Notes on a nanobody for the K71–N106 helical face of a DUF86 domain protein

The residue that gives this site its character is a phenylalanine on one of the target's helices, a broad aromatic surface with both greasy and charged neighbors. The target is a DUF86 domain-containing protein from Methanocorpusculaceae, and the sequence used here may be only one domain of it. The binder is a nanobody, a single antibody variable domain. Everything that follows is computed, not measured: complexes are predicted, and edits are judged on those predictions.

Target sequence: MSRSAEIISRLEDMAEQMEHILSVVQPITFEEFLGNYVYSAAVIRFFEVTGEAAKNIPDAVRNLYPEIPWKELSGFRDVLIHQYPKVNLRMVWNFAVNDVPSLHENILKALFDLRK

Starting nanobody: QVQLVESGGGSVQAGGSLRLSCAASGQTLFPLTMGWFRQAPGKEREGVAALQPLIDKTYYADSVKGRFTVSLDNAKNTVYLQMNSLKPEDTALYYCAAALRSLDDVERPESYDYWGQGTQVTVSA

Computed backbone of the complex, before any changes:
């Protein structure tokens, strides 16, 4: 697989995870999210995969799309993996509901540009 | 890239209160570590308080414990430093700082990636 194809594949992974996060959080409330480990565990896992994919995007590509929070996604993944029992689920919910829609849109825009 | 803007500084009599604000913008996700620092003339910059919202962790320097409180308003992407029972020794330029990772040593200025311009706090005897 070429370097370009690998980069596109990692961005596709990120977009897919954003779609999964939205599918979980958009039809429920925070109270439902907090009360059901299946929702919170799934969303946390989707953020972990997103952060891993973001780690594999070269700086040259990251610099073309500064609106995508590359380092924050990687750092978020590291906290989720290593400190899971301490994770503030309100903050996870807030990121999912408030920030993922625009993040998803920005990732799709980057994919469109790079596939040309 | 994170942009940090402090506000809320000013002059107050000893025993008074001030609330500093630090608005974080320019990224979709809130920074993983936010710190408050201060520097008085002729002194080194010192850590005052810090917040790691994702793991509900706070830090306070011994000199401010019980008087200062750090908090987060998620809706405004803003961290506050509530300063009560202010003393002349609290007079300093106060800085907000951010790191895009979870820090072990939140009081060390060298660990932070982004800094605000600072806001002056002056406490009269």
């Amino acid at each position: 697989m070429s370097r370009s194809a690998e980069i596109i594949s990692r961005l596709e992974d990120m977009a897919e995870q954003m779609e999964h996060i939205l599918s979980v959080v958009q039809p429920i409330t925070f109270e439902e999210f907090l009360g059901n480990y299946v929702y919170s565990a799934a969303v946390i896992r989707f953020f972990e995969v997103t952060g891993e994919a973001a780690k594999n995007i070269p700086d040259a590509v990251r610099n073309l799309y500064p609106e995508i929070p590359w380092k924050e996604l990687s750092g978020f993944r590291d906290v989720l993996i290593h400190q899971y029992p301490k994770v503030n689920l309100r903050m996870v919910w807030n990121f999912a509901v408030n920030d993922v829609p625009s993040l998803h849109e920005n990732i799709l825009k980057a994919l469109f540009d790079l596939r040309k | 890239q994170v942009q940090l803007v402090e506000s809320g500084g000013g002059s107050v009599q000893a025993g008074g209160s001030l609330r500093l604000s630090c608005a974080a913008s320019g990224q979709t996700l809130f920074p993983l570590t936010m710190g408050w620092f201060r520097q008085a003339p002729g002194k080194e910059r010192e850590g005052v308080a810090a917040l790691q919202p994702l793991i509900d962790k706070t830090y306070y320097a011994d000199s401010v414990k019980g008087r200062f409180t750090v908090s987060l308003d998620n809706a405004k992407n803003t961290v506050y430093l509530q300063m009560n029972s202010l003393k002349p020794e609290d007079t300093a330029l106060y800085y907000c700082a951010a790191a895009l990772r979870s820090l072990d040593d939140v009081e060390r200025p060298e660990s932070y990636d982004y800094w605000g311009q600072g806001t002056q706090v002056t406490v009269s005897a």

Numbering simply runs along each chain, not by an antibody scheme. The phenylalanine is the target's F95. Around it the helices offer L73, F76, V79 and M91 as hydrophobic surface, G75 as a spot with no side chain, and K71, E72, Q83, K86 and D99 as polar or charged partners. N88 sits in a loop nearby.

In the starting model, the binder's first loop (CDR1) brings L29 against P69, E72, L73, F95 and D99, F30 against F95, and L32 against G75. The second loop (CDR2) places P53 on M91, L54 on F76 and V79, and I55 on Q83 and K86. The backbones of P53 and L54 both hydrogen-bond to N88, and D56 bonds there too. From the third loop (CDR3), L100 covers K71 and E72. Each round below edits the parent sequence, meaning the best design so far.

The first round is P53M, in CDR2. Under P53M, affinity for the target is predicted to go down. In the parent sequence P53 rests on M91 while its backbone hydrogen-bonds to N88; the model of the variant is too uncertain to say what M53 touches. A likely reason is that methionine is longer and far more flexible than proline, whose ring keeps the loop stiff. The parent sequence stays as it is.

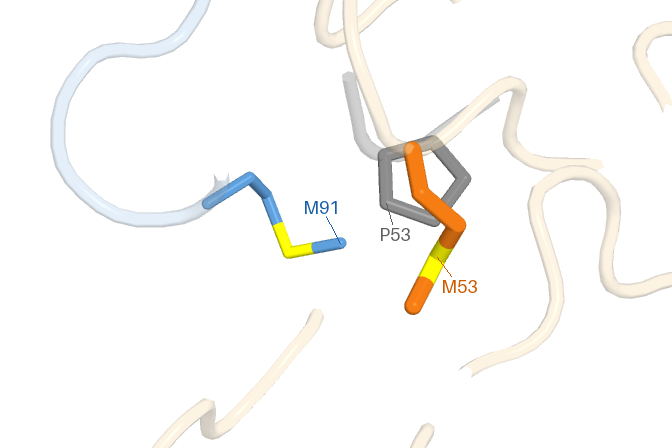
P53M in close-up, with the old side chain in gray, the new one in orange and the target's M91 in blue. Throughout, dashed lines are the polar contacts of just the one model drawn; the text counts only contacts that most of the models share.

The next round pairs L29R in CDR1 with L54N in CDR2. Assessed together, L29R + L54N give a binder that is predicted to underperform the running best. L29 lies against P69, E72, L73, F95 and D99, and L54 against F76 and V79; neither replacement has a trustworthy predicted position. Arginine could suit the acidic E72 and D99 but gives up a greasy side chain, and asparagine is polar where its neighbors are not. The pair can't say which edit matters more, and neither is kept.

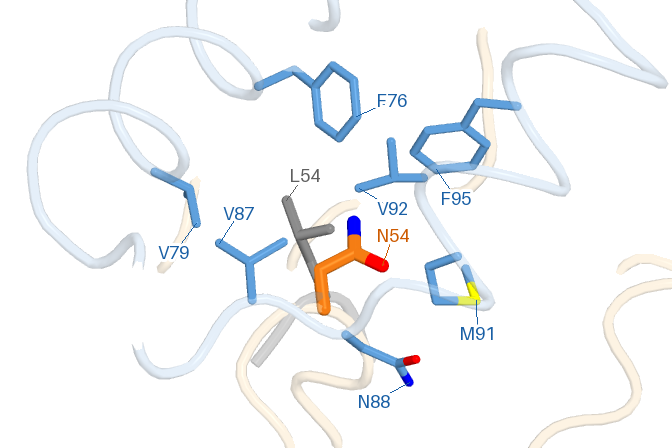
L54N, laid onto the earlier design's pose, near the target's F76, V79, V87, N88, M91, V92 and F95.

Now L54N is tried alone. Should L54N be adopted, the target is predicted to be held more weakly. L54 fills the space beside F76 and V79, and its backbone hydrogen-bonds to the backbone of N88. Where N54 would settle isn't clear from the model. The probable cost is a polar amide set against hydrophobic side chains. This edit is therefore unfavorable without any help from L29R, and the parent sequence is still the starting one.

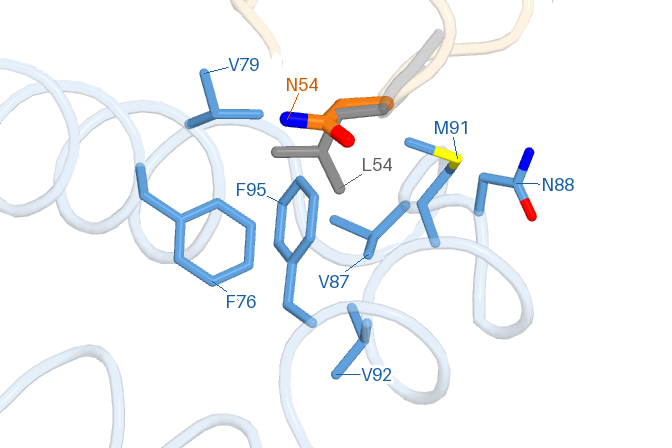
L54N as a single edit, laid onto the earlier pose, with the target's F76, V79, V87, N88, M91, V92 and F95.

The following round moves to CDR1 with L32W. Now, when it comes to L32W, binding to the target is predicted to get worse. L32 sits against G75, and the prediction offers no dependable placement for the tryptophan. Tryptophan is much larger than leucine, so it may simply be too bulky for this position. L32 remains.

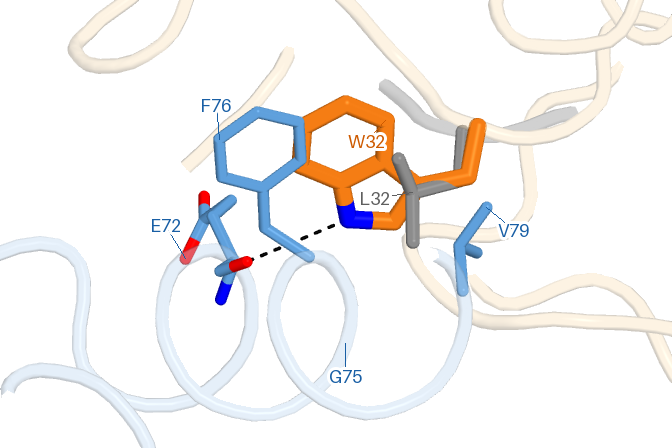
L32W beside the target's E72, G75, F76 and V79.

Next come F30L in CDR1 and K57R in CDR2, together. As for F30L + K57R, the binder is predicted to end up binding better. L30 keeps the contact with F95 that F30 had, now with a smaller, non-aromatic side chain. Position 57 has no steady contact with the target as lysine or as arginine, which also keeps the positive charge. The model even loses D56's hydrogen bond and packing at N88, so the contacts don't explain the gain, and the two edits can't be separated. Both are carried forward: the parent sequence now has L30 and R57.

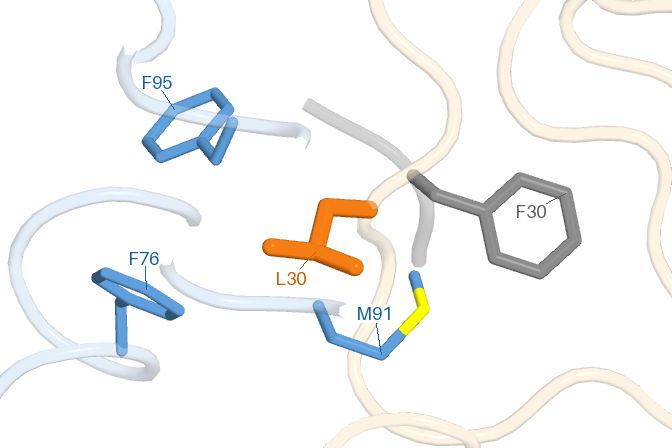
F30L near the target's F76, M91 and F95.

The round after that strips two side chains, with L29G in CDR1 and S102G in CDR3. Under L29G + S102G, affinity for the target is predicted to go down sharply. In the current parent's model L29 has no steady contact, and S102 only grazes V79 and Q83, so little visible contact is at stake. The variant's own interface isn't reliably modelled. One plausible factor is that glycine makes loops more flexible, but which edit costs more is open. Neither is kept.

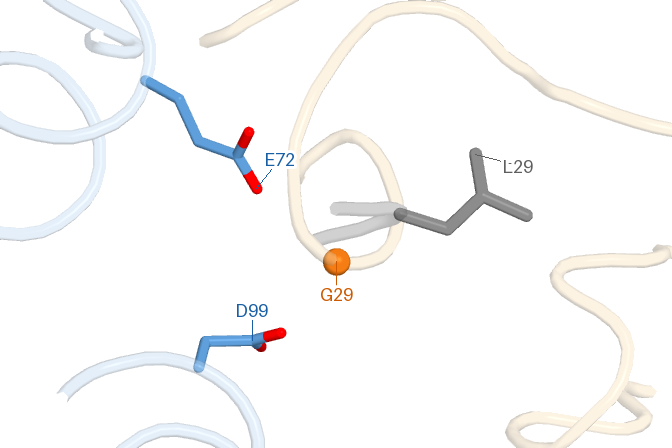
L29G near the target's E72 and D99.

CDR2 comes up again with P53L. Assessed on its own, P53L yields a binder that is predicted to underperform the running best by a wide margin. The parent's P53 lies on M91 and holds N88 through its backbone; no firm position emerges for L53. Leucine is hydrophobic enough for M91, so greasiness is probably not what is missing. As with methionine, the loss of proline's rigidity is the likelier problem. P53 stays.

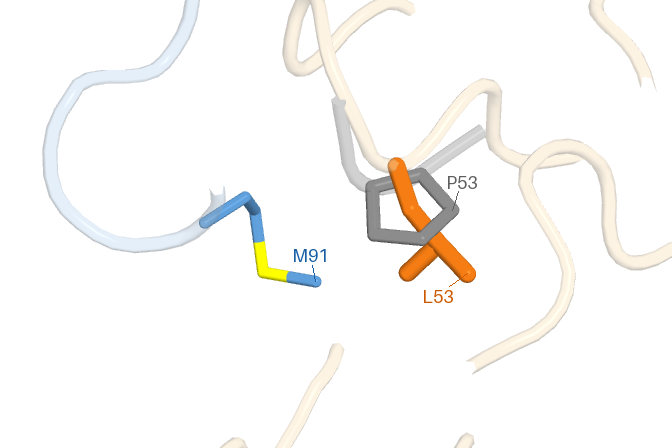
P53L beside the target's M91.

Two serines are tried next, T28S in CDR1 and L100S in CDR3. Should T28S + L100S be adopted, the target is predicted to be held far more weakly. T28 rests on P69, and L100 on K71 and E72, while neither serine can be placed with confidence. T28S trims a methyl group and keeps the hydroxyl; L100S exchanges a greasy side chain for a small polar one. The drop belongs to the pair, and this round alone can't divide it. The parent sequence is unchanged.

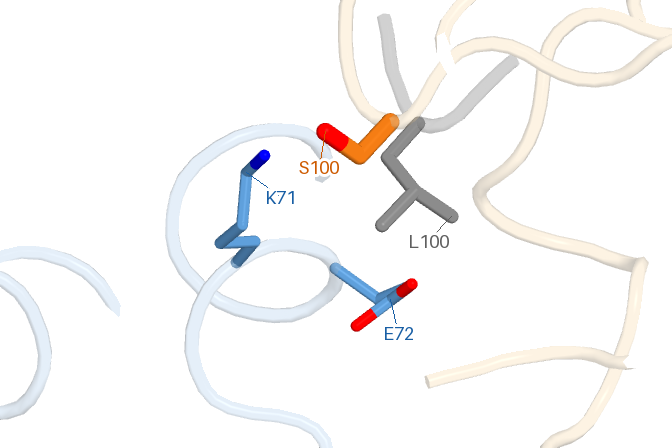
L100S near the target's K71 and E72.

The next round combines P53Y in CDR2 with S102H in CDR3. Now, when it comes to P53Y + S102H, binding to the target is predicted to get worse. P53 has its packing on M91 and its backbone bond to N88, whereas S102 has only slight contact with V79 and Q83. The model doesn't settle where either new ring goes. Both replacements are much larger than what they replace, which may crowd the interface, though the share of each is unknown. Neither goes forward.

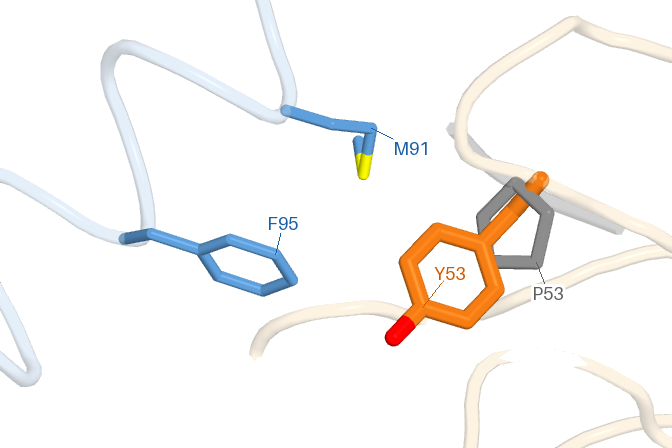
P53Y near the target's M91 and F95.

L54I follows, a swap between two side chains of the same size. As for L54I, the binder is predicted to end up binding much worse. L54 packs on F76 and V79 and pairs backbone to backbone with N88; the variant gives no solid view of I54. Hydrophobicity is hardly altered, so shape is the better suspect: isoleucine branches closer to the backbone than leucine does. L54 is retained.

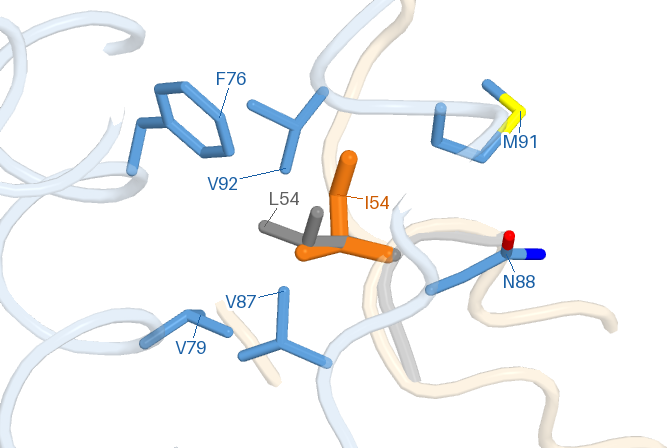
L54I among the target's F76, V79, V87, N88, M91 and V92.

Two CDR1 edits are then made at once, T28V and L32Y. Under T28V + L32Y, affinity for the target is predicted to go down. Contacts at the edited positions actually increase: V28 reaches P69, E72 and F95, and Y32 packs on E72 and hydrogen-bonds to it, in place of L32's contact with G75. But the whole pose shifts. L30 gains M91 and P31 gains E72 and G75, while P53 loses M91 and L100 loses E72. The new contacts may not repay the displaced ones, and the edits remain unseparated. The parent sequence holds.

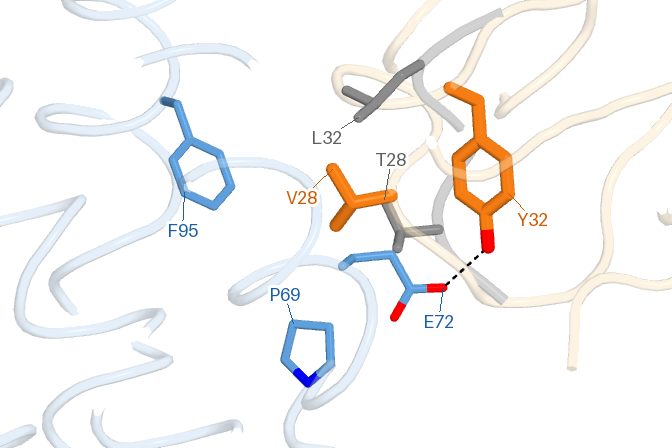
T28V + L32Y, with the old binder laid onto the new pose, near the target's P69, E72 and F95.

Attention returns to CDR3 with L100V. Assessed alone, L100V makes a binder that is predicted to outperform the running best. V100 packs on K71 and E72 just as L100 did, so the contact list shows no difference. A smaller hydrophobic side chain may fit better beside two charged residues, but that is only a guess. The edit is carried forward, and the parent sequence now has L30, R57 and V100.

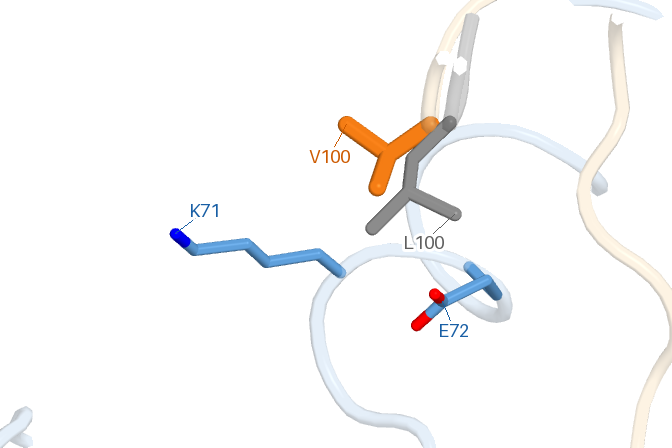
L100V beside the target's K71 and E72.

P53L is tried again in this updated parent. Should P53L be adopted here, the target is predicted to be held far more weakly. P53 packs on M91 in the parent's model, and once more L53 has no position worth trusting. The result repeats the earlier one in a new background, which fits the idea that proline's stiffness matters more than extra greasy surface. P53 stays.

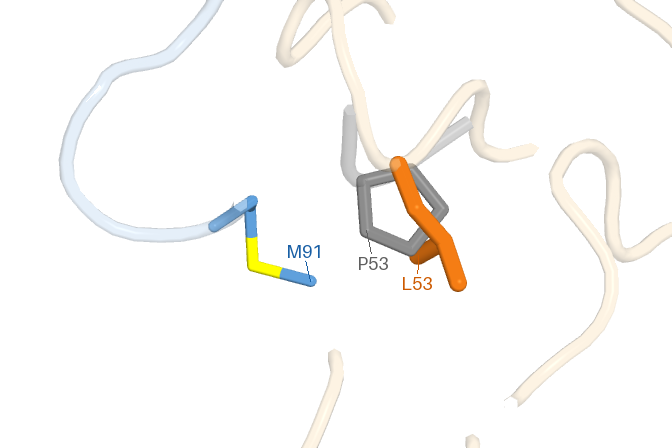
P53L in the updated parent, near the target's M91.

L54I gets a second test as well. Now, when it comes to L54I in this background, binding to the target is predicted to get much worse. This time the interface is clearly modelled: I54 keeps F76, V79 and the backbone pairing with N88, and adds V87 and M91. Contacts alone would suggest an improvement, so they don't explain the result. The different branching of isoleucine remains a possible cause. L54 is kept.

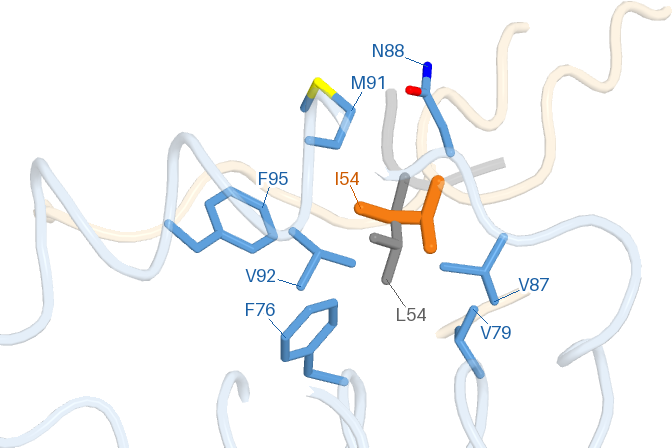
L54I in the updated parent, with the target's F76, V79, V87, N88, M91, V92 and F95.

L29G now appears without a partner. As for L29G, the binder is predicted to end up binding worse. The contacts say little, since L29 is only marginally near D99 in this parent and G29 is only marginally near F95 and D99. Glycine removes the hydrophobic side chain and loosens the loop, and either could contribute. The parent keeps L29.

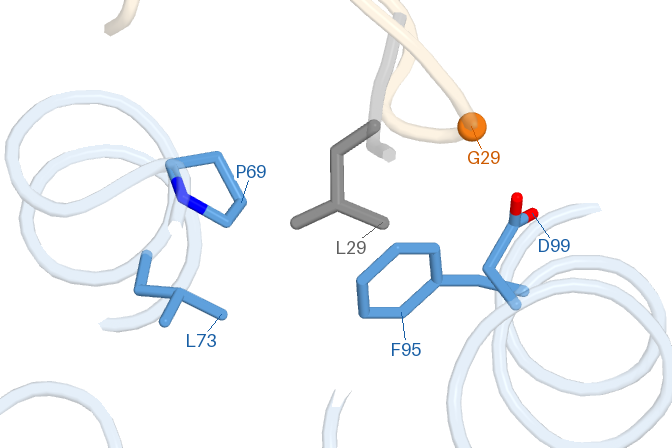
L29G near the target's P69, L73, F95 and D99.

The next round is I55L in CDR2. Under I55L, affinity for the target is predicted to go down. I55 lies along Q83 and K86; L55 keeps Q83, picks up V79 and leaves K86. L54 gains V87, but S102 loses a hydrogen bond to Q83. The loss of that polar contact may outweigh the extra greasy ones. I55 stays.

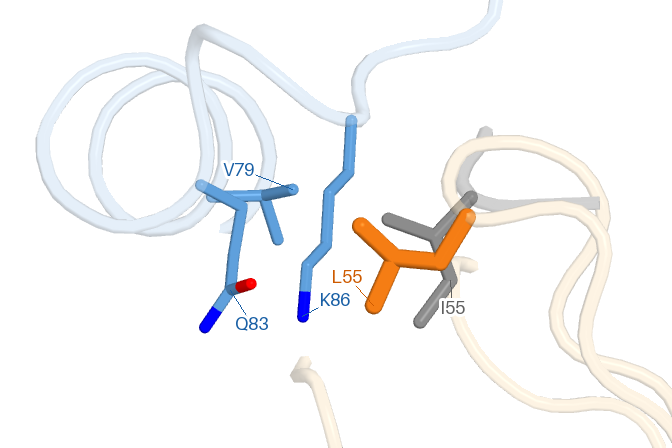
I55L beside the target's V79, Q83 and K86.

Position 100 is edited again, this time V100S. Assessed in the current parent, V100S gives a binder that is predicted to outperform the running best by a wide margin. S100 still packs on K71 and now hydrogen-bonds to E72, which valine can't do through its side chain. Elsewhere, the backbone of Q1 pairs with that of P66. The new polar bond to an acidic residue is a reasonable explanation. The resulting sequence differs from the failed T28S + L100S design only in having T28, which points to T28S as the harmful half of that pair. V100S is carried forward.

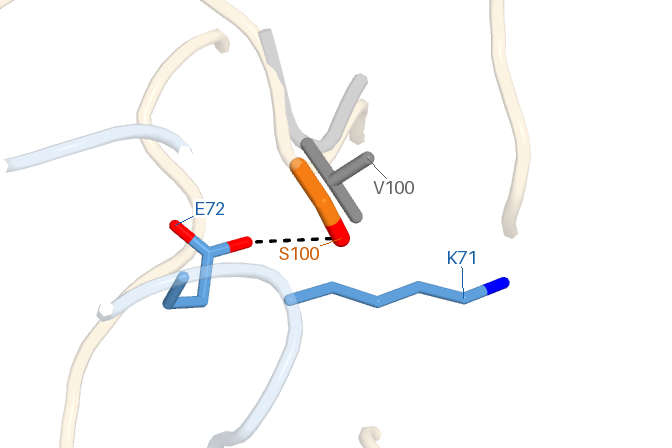
V100S beside the target's K71 and E72.

The last round joins S100A and S102G, both in CDR3. Should S100A + S102G be adopted, the target is predicted to be held more weakly. A100 packs on K71 and E72 but has no hydroxyl to bond with E72, and G102 gives up S102's hydrogen bond to Q83, keeping only a faint contact with V79. Y114 gains a bond to E72, while L29 loses L73. Losing two hydroxyls fits the decline, though the edits aren't tested apart. Neither is adopted.

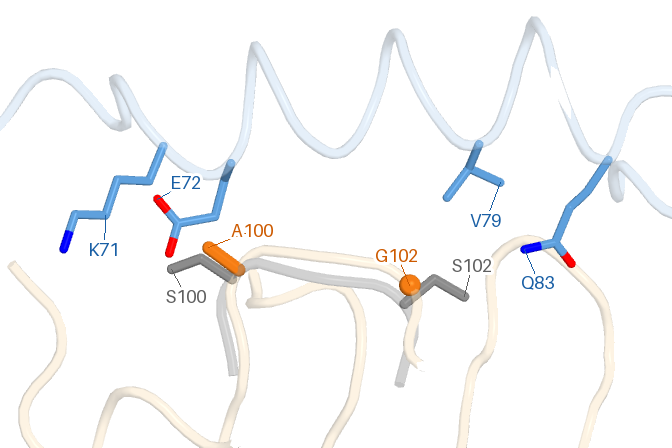
S100A + S102G near the target's K71, E72, V79 and Q83.

The best design overall is therefore the one reached with V100S. It carries F30L, K57R and L100S relative to the starting nanobody, and it is predicted to bind far better than that start, with a confidently modelled interface.

Final nanobody: QVQLVESGGGSVQAGGSLRLSCAASGQTLLPLTMGWFRQAPGKEREGVAALQPLIDRTYYADSVKGRFTVSLDNAKNTVYLQMNSLKPEDTALYYCAAASRSLDDVERPESYDYWGQGTQVTVSA

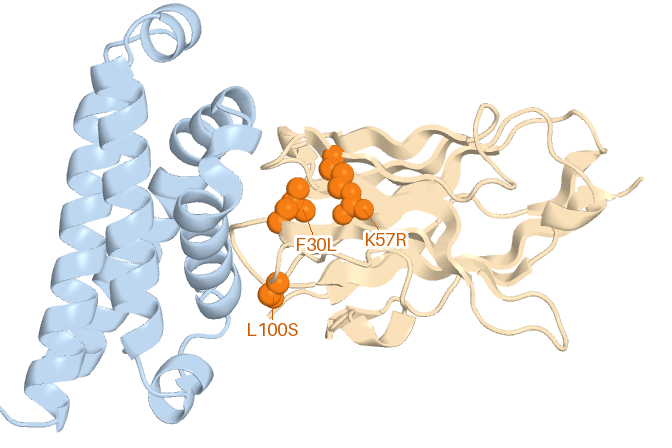
The whole final complex, with the target in pale blue, the binder in pale orange and the side chains changed from the start as orange spheres.

What this target wants, as far as the predictions go, is a compact hydrophobic core with small polar contacts beside it. In CDR2 they favor proline at 53, over M91 and N88: methionine and leucine both do worse alone, and tyrosine does worse alongside S102H. They favor leucine at 54, against F76 and V79, since polar asparagine and branched isoleucine both lose. At 55, isoleucine is preferred to leucine in the one comparison made.

In CDR1, L29 meets P69, E72, L73, F95 and D99 in the final model, and glycine there is unfavorable; arginine is tried only beside the harmful L54N, so it remains unresolved. Leucine suits 32, near G75 and F76, where tryptophan loses and tyrosine is tested only with T28V. Threonine looks like the safe choice at 28. F30L and K57R are worth keeping as a pair, without crediting either.

In CDR3, position 100 favors a small side chain that can hydrogen-bond to E72: serine beats valine, and valine beats leucine. Serine at 102, bonded to Q83, also seems worth keeping, although it is never edited alone. The things to avoid are bulk at 32, polar groups at 54, and flexible replacements for P53. A longer contact list is also no guarantee, as L54I shows by adding contacts and still being predicted to bind much worse.